The target is UPF0248 protein AYL30_005480 from Candidatus Bathyarchaeota.

Target sequence: MPKKPRSREIIEQILWDKRFKAEDYILSYVHRGAVGERRNIPLNRILNVKHSWISFIDEEGVESRIPLHRVVEIRNVKTGRRVWAKASA

Starting antibody Fv: VH: DVQLVESGGGLVQPGGSLRLSCTVSGISVSSLAITWVRQAPGKGLEYIGYINKRGTTNYADSVKGRFTISKDTSKNTVYLQMNSLRAEDTAVYYCARFGPDYLRLDLWGQGTLVTVSS VL: DIQMTQSPSTLSASVGDRVTITCQSSQNDFGPPRLSWYQQKPGKAPKLLIYWASRLQSGVPSRFSGSGSGTEFTLTISSLQPDDFATYYCAGLFENIRWTFGQGTKLEIK

Computed backbone of the complex, before any changes:
């Protein structure tokens, strides 16, 4: 069976494949602060995708970076379908 | 209906100072990220700098240390303070909205002319 | 520093012609294609035509189209109209939320 794709591969697919509209997808990542706190960004705000991290423009217009290992879920906001989720540890 | 209007352009001598205004109508300036772009006569467009919703700024190397972008929410206005002006700063100065989707400069003012000449 | 290079610098064409303008970035890969095309007429502010390399801005005629990826992008006007004689600029959005403009392409009536 093929291996589960990494979050970066799904992010890149959504950003570069013309069949996808990046604004229809949201990425959830772990944010340091309150226990269990997550932050969401729409994929159309991603500026750069690197081997181990992404950069994006947050809702305040500030450029931020997160390591890809903090990504826990990618979801289509129109259908609610999860297109990627981090495996349970 | 959102509009941006630049003002404050004029003739200034080299070494002088001038403050441009970008007045926003139809929405609070606190919800916008604003980019300044200039165009020297007969030349192309040049990025100058931006100010985001939180007031964080960035500047092109050609103006860093001489130009400062700020905003005044009570007047719904973004300012471009230009100091130590040089002849090569002569241009039409535009303010533009960095769109709410952060993909494009979708709304531009009409521009204001700054002439730096003796 | 990232540079955006347009070609040609000047283009002469007739009404009804199909025209193509090219924009090339000096760097290959840095993220999604945040490339825009703007039209500017003398004495006027630039007007957004295309964003995300290929998406048409609302209110822009469908004869305008954009394409490309990586380092090379094109603006195409499928059937040139009198209103289309103007200068065209590409612009890329890069890290540090910095816009870089191409030098422009002047489209003139033949």
């Amino acid at each position: 069976m093929p291996k589960k794709p990494r979050s970066r591969e799904i992010i890149e697919q959504i950003l570069w494949d013309k069949r996808f509209k990046a604004e229809d997808y949201i990425l959830s990542y772990v944010h340091r602060g309150a226990v269990g706190e997550r932050r969401n960004i729409p994929l159309n705000r991603i500026l750069n995708v690197k081997h181990s991290w992404i950069s994006f423009i947050d809702e305040e217009g500030v450029e931020s970076r997160i390591p890809l290992h903090r990504v826990v879920e990618i979801r289509n906001v129109k259908t609610g379908r999860r297109v990627w989720a981090k495996a349970s540890a | 209906d959102v509009q941006l209007v630049e003002s404050g352009g004029g003739l200034v001598q080299p070494g002088g100072s001038l403050r441009l205004s970008c007045t926003v109508s139809g929405i609070s300036v606190s919800s916008l990220a604003i980019t300044w772009v200039r165009q020297a006569p007969g030349k192309g467009l040049e990025y100058i700098g931006y100010i985001n919703k939180r007031g964080t700024t960035n500047y092109a190397d050609s103006v860093k240390g001489r130009f400062t972008i700020s905003k005044d929410t009570s007047k719904n206005t973004v300012y471009l303070q230009m100091n130590s002006l040089r002849a090569e700063d002569t241009a039409v100065y535009y303010c533009a909205r960095f769109g709410p989707d952060y993909l494009r400069l979708d709304l531009w003012g009409q521009g204001t002319l700054v002439t730096v000449s003796s | 520093d990232i540079q955006m290079t347009q070609s040609p610098s000047t283009l002469s064409a007739s009404v009804g012609d199909r025209v193509t303008i090219t924009c090339q970035s000096s760097q290959n890969d840095f993220g999604p294609p945040r490339l825009s095309w703007y039209q500017q007429k003398p004495g006027k502010a630039p007007k957004l035509l295309i964003y995300w390399a290929s998406r048409l801005q609302s209110g822009v005629p469908s004869r305008f189209s954009g394409s490309g990826s990586g380092t090379e992008f094109t603006l195409t006007i499928s059937s040139l109209q009198p209103d289309d004689f103007a200068t065209y600029y590409c612009a890329g959005l890069f890290e540090n939320i910095r816009w870089t403009f191409g030098q422009g392409t002047k489209l003139e009536i033949k």

Every structure and every effect on binding described here comes from computation, not from experiment.

Q: With each chain numbered sequentially, what comes of heavy p.Pro100Asn / light p.Phe94Met, in CDR-H3 and CDR-L3?

A: The pair is predicted to be beneficial, and this design becomes the template, the running best on which mutations are made. Heavy position 100 has no steady target contact before or after, and light Met94 only grazes target Leu47. Elsewhere, the heavy Asp101 backbone gains a hydrogen bond to target Asn44, and light Pro33 gains packing against target Leu15. The benefit may be indirect, through loop shape, and neither mutation can be credited alone.

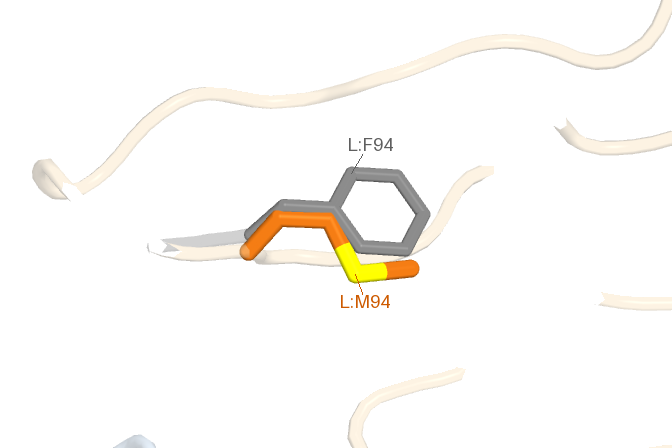
Light p.Phe94Met, with the old side chain gray and the new one orange; target residues are blue in close-ups, but none is near enough to draw here. Throughout, dashed lines are the polar contacts of just the one model drawn; some don't hold up in repeat predictions, and the text doesn't count them.

Q: What about two histidines in CDR-H3, heavy p.Asp101His / p.Leu103His?

A: This round is predicted to be neutral, so the template stays. Heavy His101 rests against target Asn44, replacing a backbone hydrogen bond. Heavy His103 bonds to that residue's backbone and reaches target Arg45 and Leu47, whereas leucine hardly touched the target. However, the pose shifts and heavy Asn52 loses its bond to the target Gly61 backbone, so gains and losses may cancel.

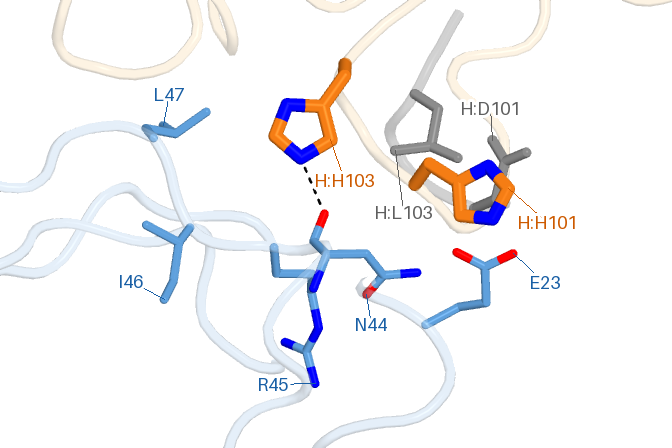
Heavy p.Asp101His / p.Leu103His with target Asn44, Arg45 and Leu47.

Q: How does heavy p.Asn52Tyr, in CDR-H2, fare?

A: It is predicted to be neutral and is not kept. Asparagine hydrogen-bonds to the backbone of target Glu60 and Gly61, while tyrosine lies against both and against target Ile57. At this target loop, aromatic packing seems an even trade for the polar bonds.

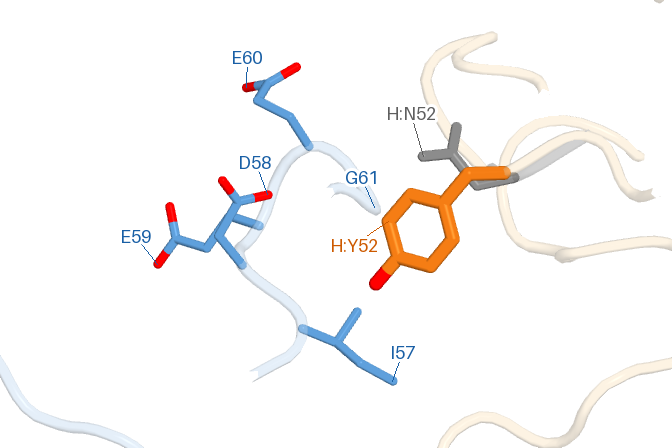
Heavy p.Asn52Tyr beside target Ile57, Glu60 and Gly61.

Q: What follows from light p.Phe30Tyr / p.Asn96His, in CDR-L1 and CDR-L3?

A: Together they are predicted to be deleterious and are dropped. Light Phe30 packs against target Glu12 and Val49, but tyrosine merely brushes target Val49 and Lys50. Light His96 preserves the backbone hydrogen bond to target Glu63. The lost packing is a plausible cause, though the pairing leaves that open.

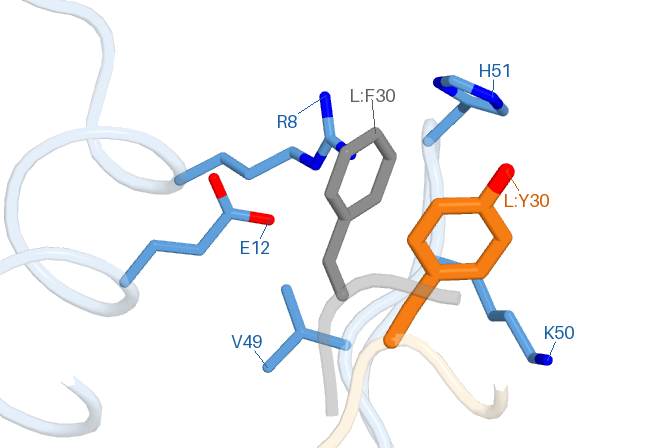
Light p.Phe30Tyr with target Glu12, Val49 and Lys50.

Q: What happens when CDR-L1 receives light p.Gly31Tyr?

A: The effect is predicted to be strongly deleterious. Glycine bonds to target Trp16 through its backbone, and tyrosine both bonds to and packs against the same residue, so these contacts do not explain the result. Perhaps the loop needs a backbone conformation that glycine adopts more easily.

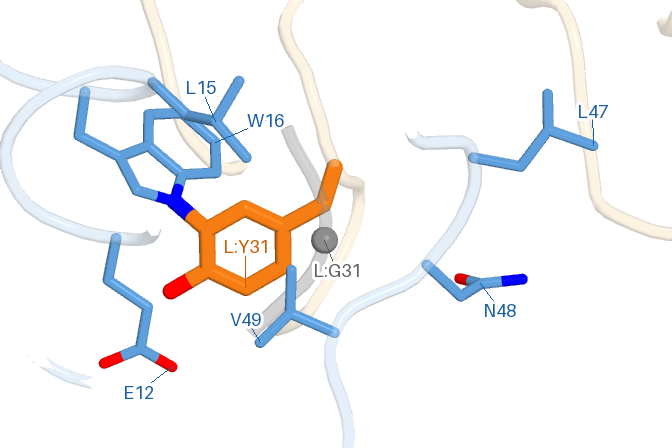
Light p.Gly31Tyr near target Leu15, Trp16 and Leu47.

Q: And light p.Phe30Gln, alone in the same loop?

A: Glutamine is predicted to be deleterious. Packing against target Glu12 and Val49 gives way to glancing contact with target Asn48, Val49 and Lys50. Both glutamine and the earlier tyrosine are more polar than phenylalanine, suggesting that this spot suits a plain hydrophobic ring.

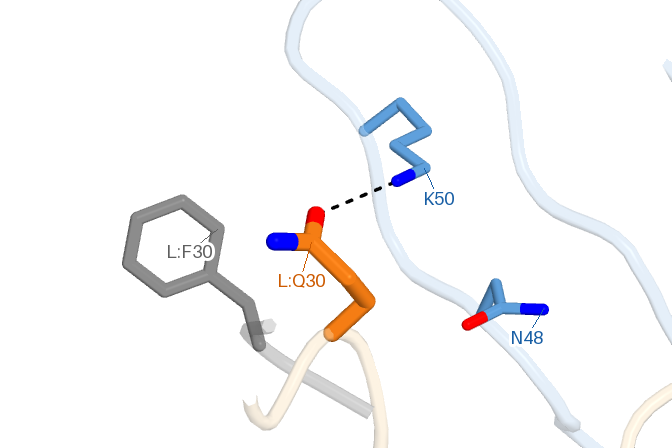
Light p.Phe30Gln, with the old binder laid onto the new pose, near target Asn48 and Lys50.

Q: What does heavy p.Tyr102Thr do in CDR-H3?

A: This mutation is predicted to be deleterious. Tyrosine covers target Ile57, on a strand, whereas threonine only skims target Asn44. The pose shifts, and heavy Asn100 takes up contact with target Ile57 and the backbone of target Asp58 and Glu59. That apparently fails to make up for the ring and for contacts lost by heavy Asn52 and Thr56.

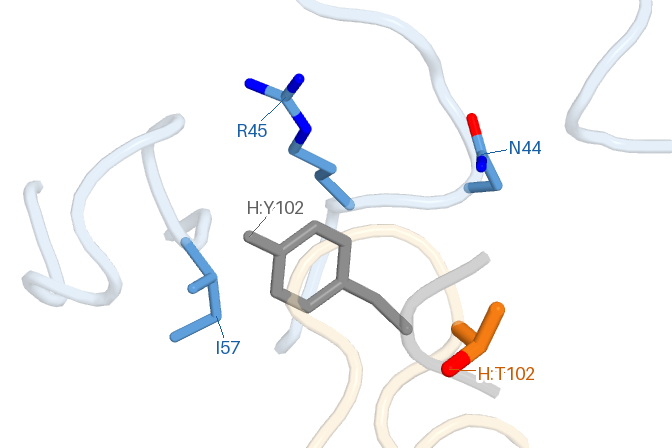
Heavy p.Tyr102Thr with target Asn44, Arg45 and Ile57.

Q: How does the neighboring mutation, heavy p.Asp101Pro, turn out?

A: Proline is predicted to be deleterious here. It touches target Asn44 but loses the backbone hydrogen bond, the pose moves, and heavy Tyr102 leaves target Ile57. The histidine pair lost the same bond with no net penalty, so proline's constraint on the loop may matter more than the bond itself.

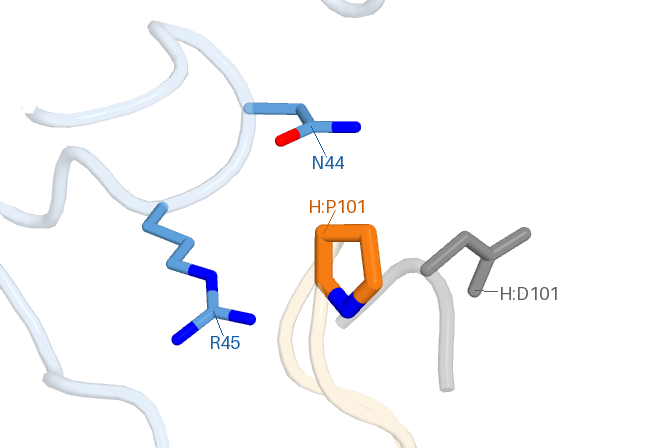
Heavy p.Asp101Pro beside target Asn44 and Arg45.

Q: What is the effect of reversing a CDR-L3 charge with light p.Glu95Lys?

A: The reversal is predicted to be deleterious. In the template, glutamate only grazes target Asn48, Lys50 and Glu63. Lysine is similarly peripheral, but light Leu93 loses its packing against target Leu47. Light Glu95 formed a salt bridge with target Arg65 in the starting design, so a positive charge may be unwelcome nearby.

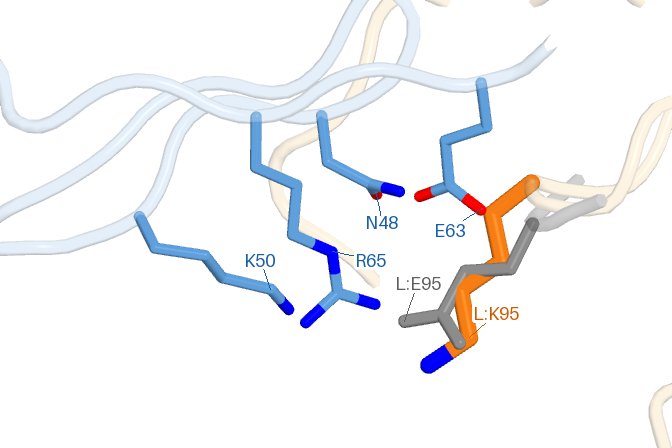
Light p.Glu95Lys with target Asn48, Lys50, Glu63 and Arg65.

Q: What do two asparagines in CDR-H3, heavy p.Asp101Asn / p.Tyr102Asn, bring?

A: They are predicted to be deleterious. Heavy Asn101 exchanges the backbone bond to target Asn44 for a hydrogen bond to target Arg45, while heavy Asn102 bonds to target Asn44 instead of covering target Ile57. Heavy Leu103 takes over contact with that isoleucine. As with threonine, losing the aromatic ring may cost more than new polar bonds repay, although this round cannot separate the two mutations.

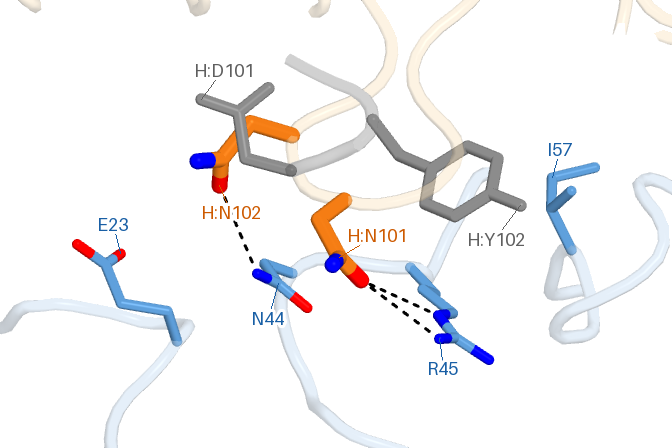
Heavy p.Asp101Asn / p.Tyr102Asn with target Asn44, Arg45 and Ile57.

Q: Back in CDR-L3, how does light p.Glu95Asp fare?

A: Aspartate is predicted to be strongly deleterious. No reliable model of the complex emerges, so there are no new contacts to explain why. With lysine also disfavored and negative charge alone apparently insufficient, glutamate's combination of reach and charge, or its influence on loop shape, may matter.

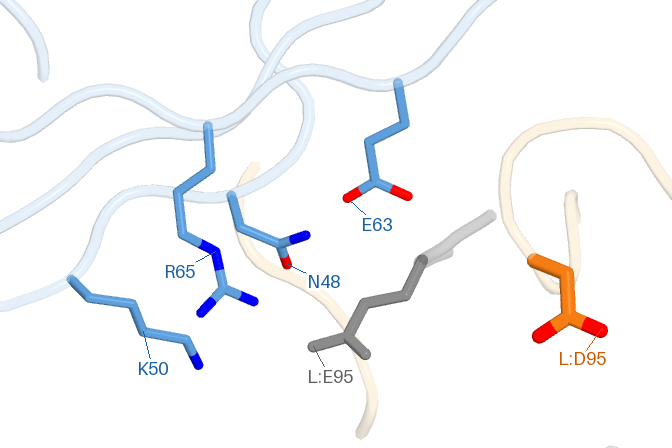
Light p.Glu95Asp with target Asn48, Lys50, Glu63 and Arg65.

Q: What results from heavy p.Tyr102Trp / light p.Arg55Met, in CDR-H3 and CDR-L2?

A: This combination is predicted to be highly deleterious. Heavy Trp102 keeps the packing against target Ile57 and extends it to target Glu60 and Gly61. Light Arg55 forms a salt bridge with target Glu23, on a helix, whereas uncharged methionine finds no lasting partner. A second salt bridge, from light Asp29 to target Lys50, also disappears. The lost charge pairs are likely contributors, but the bulkier tryptophan cannot be ruled out.

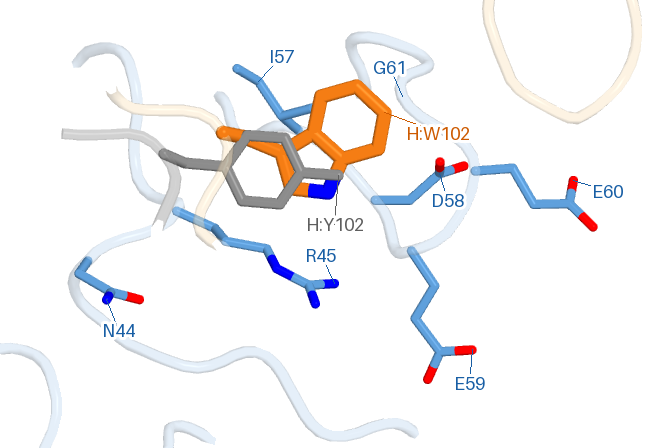
Heavy p.Tyr102Trp beside target Ile57, Glu60 and Gly61.

Q: How about heavy p.Arg54Lys / light p.Pro32Asp, in CDR-H2 and CDR-L1?

A: The round is predicted to be strongly deleterious, and it yields no dependable pose. In the template, heavy Arg54 makes a salt bridge with target Glu60, and light Pro32 nestles against target Leu15, Ile46 and Leu47. Lysine conserves the positive charge, while aspartate would bring a charge to a hydrophobic patch. That makes the light mutation the likelier cause, though neither is tested alone.

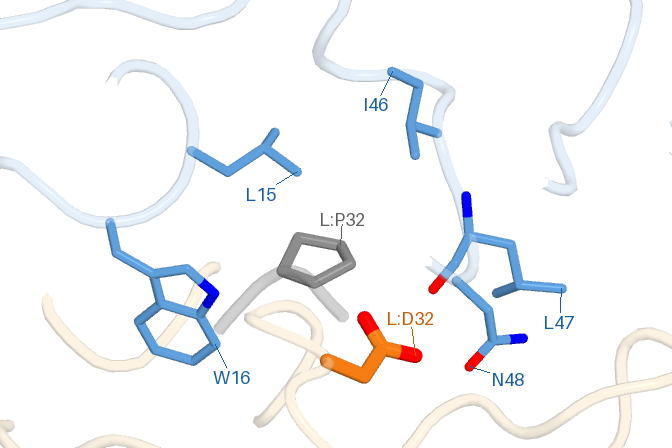
Light p.Pro32Asp with target Leu15, Ile46 and Leu47.

Q: Where does heavy p.Leu103Tyr / light p.Arg55Asp, in CDR-H3 and CDR-L2, lead?

A: These mutations are predicted to be severely deleterious. Heavy Tyr103 improves on leucine's faint contacts by lying against target Asn44 and bonding to the target Ile46 backbone. Light Asp55, however, gives up the salt bridge to target Glu23 and only brushes target Lys21. Placing an acid near that glutamate plausibly outweighs anything the tyrosine adds, though each mutation's share is unknown.

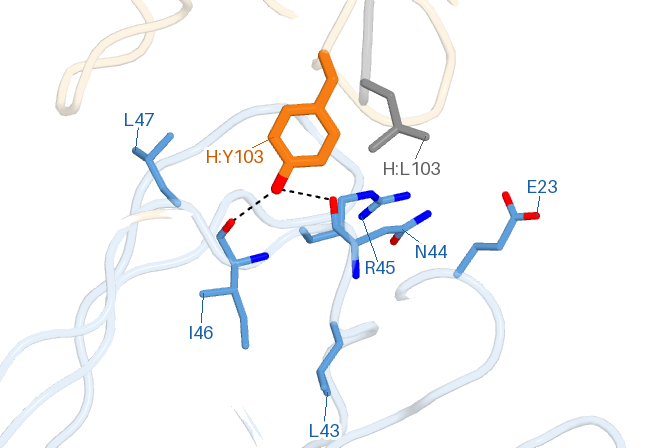
Heavy p.Leu103Tyr near target Glu23, Asn44 and Ile46.

Q: What does light p.Pro33Trp do in CDR-L1?

A: Tryptophan is predicted to be beneficial, and this design becomes the new template. Proline packs against target Leu15 and Trp16. Tryptophan keeps both contacts, adds target Leu47, and hydrogen-bonds to the backbone of target Ile46 and Leu47. Its broad ring appears well suited to spanning the hydrophobic surface between helix and strand. Farther away, heavy Lys53 gains a backbone-to-backbone bond with target Glu60, while heavy Asp101 loses its bond to target Asn44.

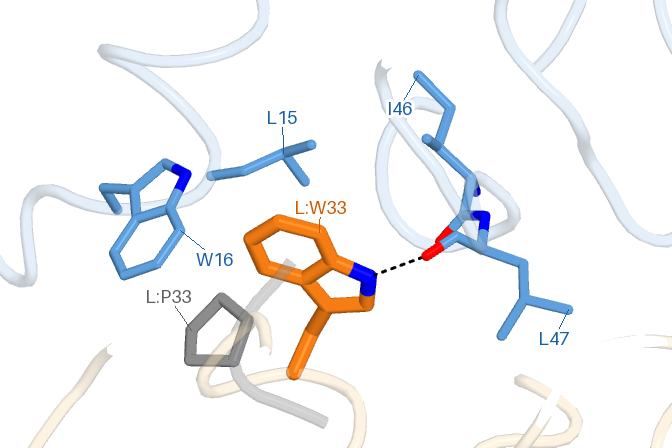
Light p.Pro33Trp with target Leu15, Trp16, Ile46 and Leu47.

Q: On this template, what comes of light p.Arg55Glu in CDR-L2?

A: It is predicted to be deleterious. The salt bridge to target Glu23 vanishes, and glutamate makes no stable contact in its place. With no other mutation involved, this points directly to the value of the arginine, whether through lost attraction or added repulsion.

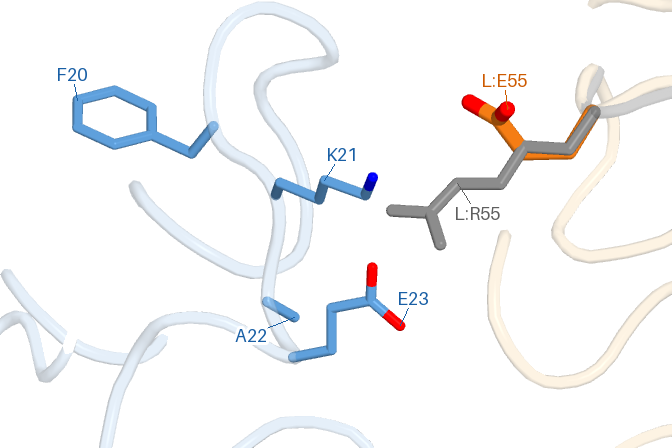
Light p.Arg55Glu near target Lys21, Ala22 and Glu23.

Q: And an uncharged side chain there, light p.Arg55Gln?

A: Glutamine, too, is predicted to be deleterious. It likewise loses the bridge to target Glu23 and finds no steady replacement. Since glutamine brings no charge repulsion, the missing salt bridge seems enough to explain a penalty, a reading that also fits the methionine, aspartate and glutamate variants.

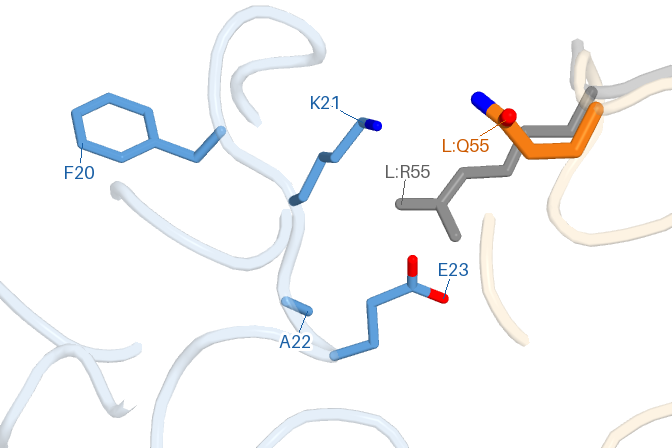
Light p.Arg55Gln near target Lys21, Ala22 and Glu23.

Q: What is the outcome of light p.Trp33Leu / p.Asn96Gly, in CDR-L1 and CDR-L3?

A: The pair is predicted to be deleterious, and the template stands. Light Leu33 packs against target Leu15, Trp16 and Ile46, but lacks tryptophan's contact with target Leu47 and its bonds to the target backbone. Light Gly96 retains the backbone bond to target Glu63, and light Arg34 switches from target Asn48 to the backbone of target Asn44 and Ile46. Losing the tryptophan is the more evident explanation, although glycine could also loosen CDR-L3.

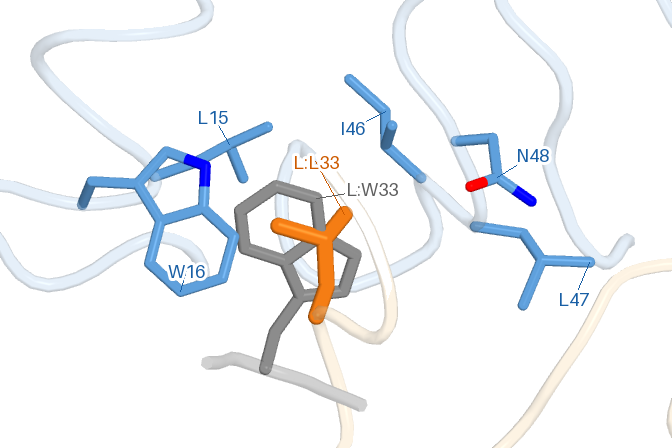
Light p.Trp33Leu with target Leu15, Trp16, Ile46 and Leu47.

Q: Which design is best overall?

A: It carries heavy p.Pro100Asn / light p.Phe94Met / light p.Pro33Trp. It is predicted to bind far better than the starting design, and its interface is modelled with moderate confidence.

Final sequence: VH: DVQLVESGGGLVQPGGSLRLSCTVSGISVSSLAITWVRQAPGKGLEYIGYINKRGTTNYADSVKGRFTISKDTSKNTVYLQMNSLRAEDTAVYYCARFGNDYLRLDLWGQGTLVTVSS VL: DIQMTQSPSTLSASVGDRVTITCQSSQNDFGPWRLSWYQQKPGKAPKLLIYWASRLQSGVPSRFSGSGSGTEFTLTISSLQPDDFATYYCAGLMENIRWTFGQGTKLEIK

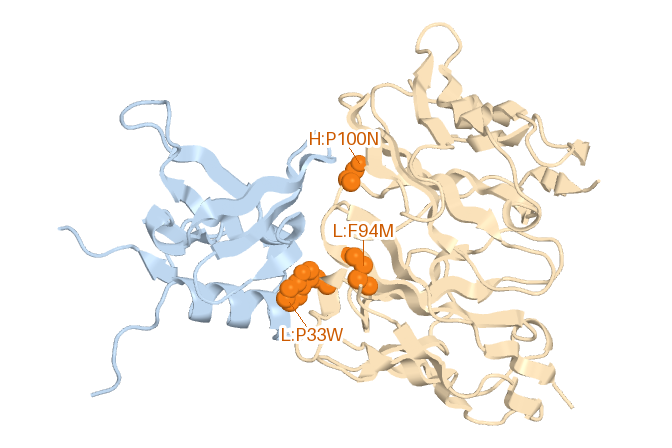
The final complex, with the target pale blue, the binder pale orange and the side chains that differ from the start as orange spheres.

Q: What does this target want from a binder?

A: The predictions favor hydrophobic coverage of target Leu15, Trp16 and Leu47 by CDR-L1, with tryptophan at light 33 and with light Phe30, Gly31 and probably Pro32 retained. Light Trp52 and Leu93 also touch this patch, though neither is varied. The predictions also favor arginine at light 55 to pair with target Glu23, tyrosine at heavy 102 over target Ile57, and glutamate at light 95 despite its sparse contacts. Heavy 52 is more forgiving, accepting asparagine or tyrosine against target Glu60 and Gly61.

They argue against removing the positive charge at light 55, small polar residues at heavy 102, proline at heavy 101, more polar side chains at light 30, a bulky ring at light 31 and, probably, an acid facing the hydrophobic patch. Extra contacts alone are a poor guide, since several designs gain them and are still predicted to bind worse.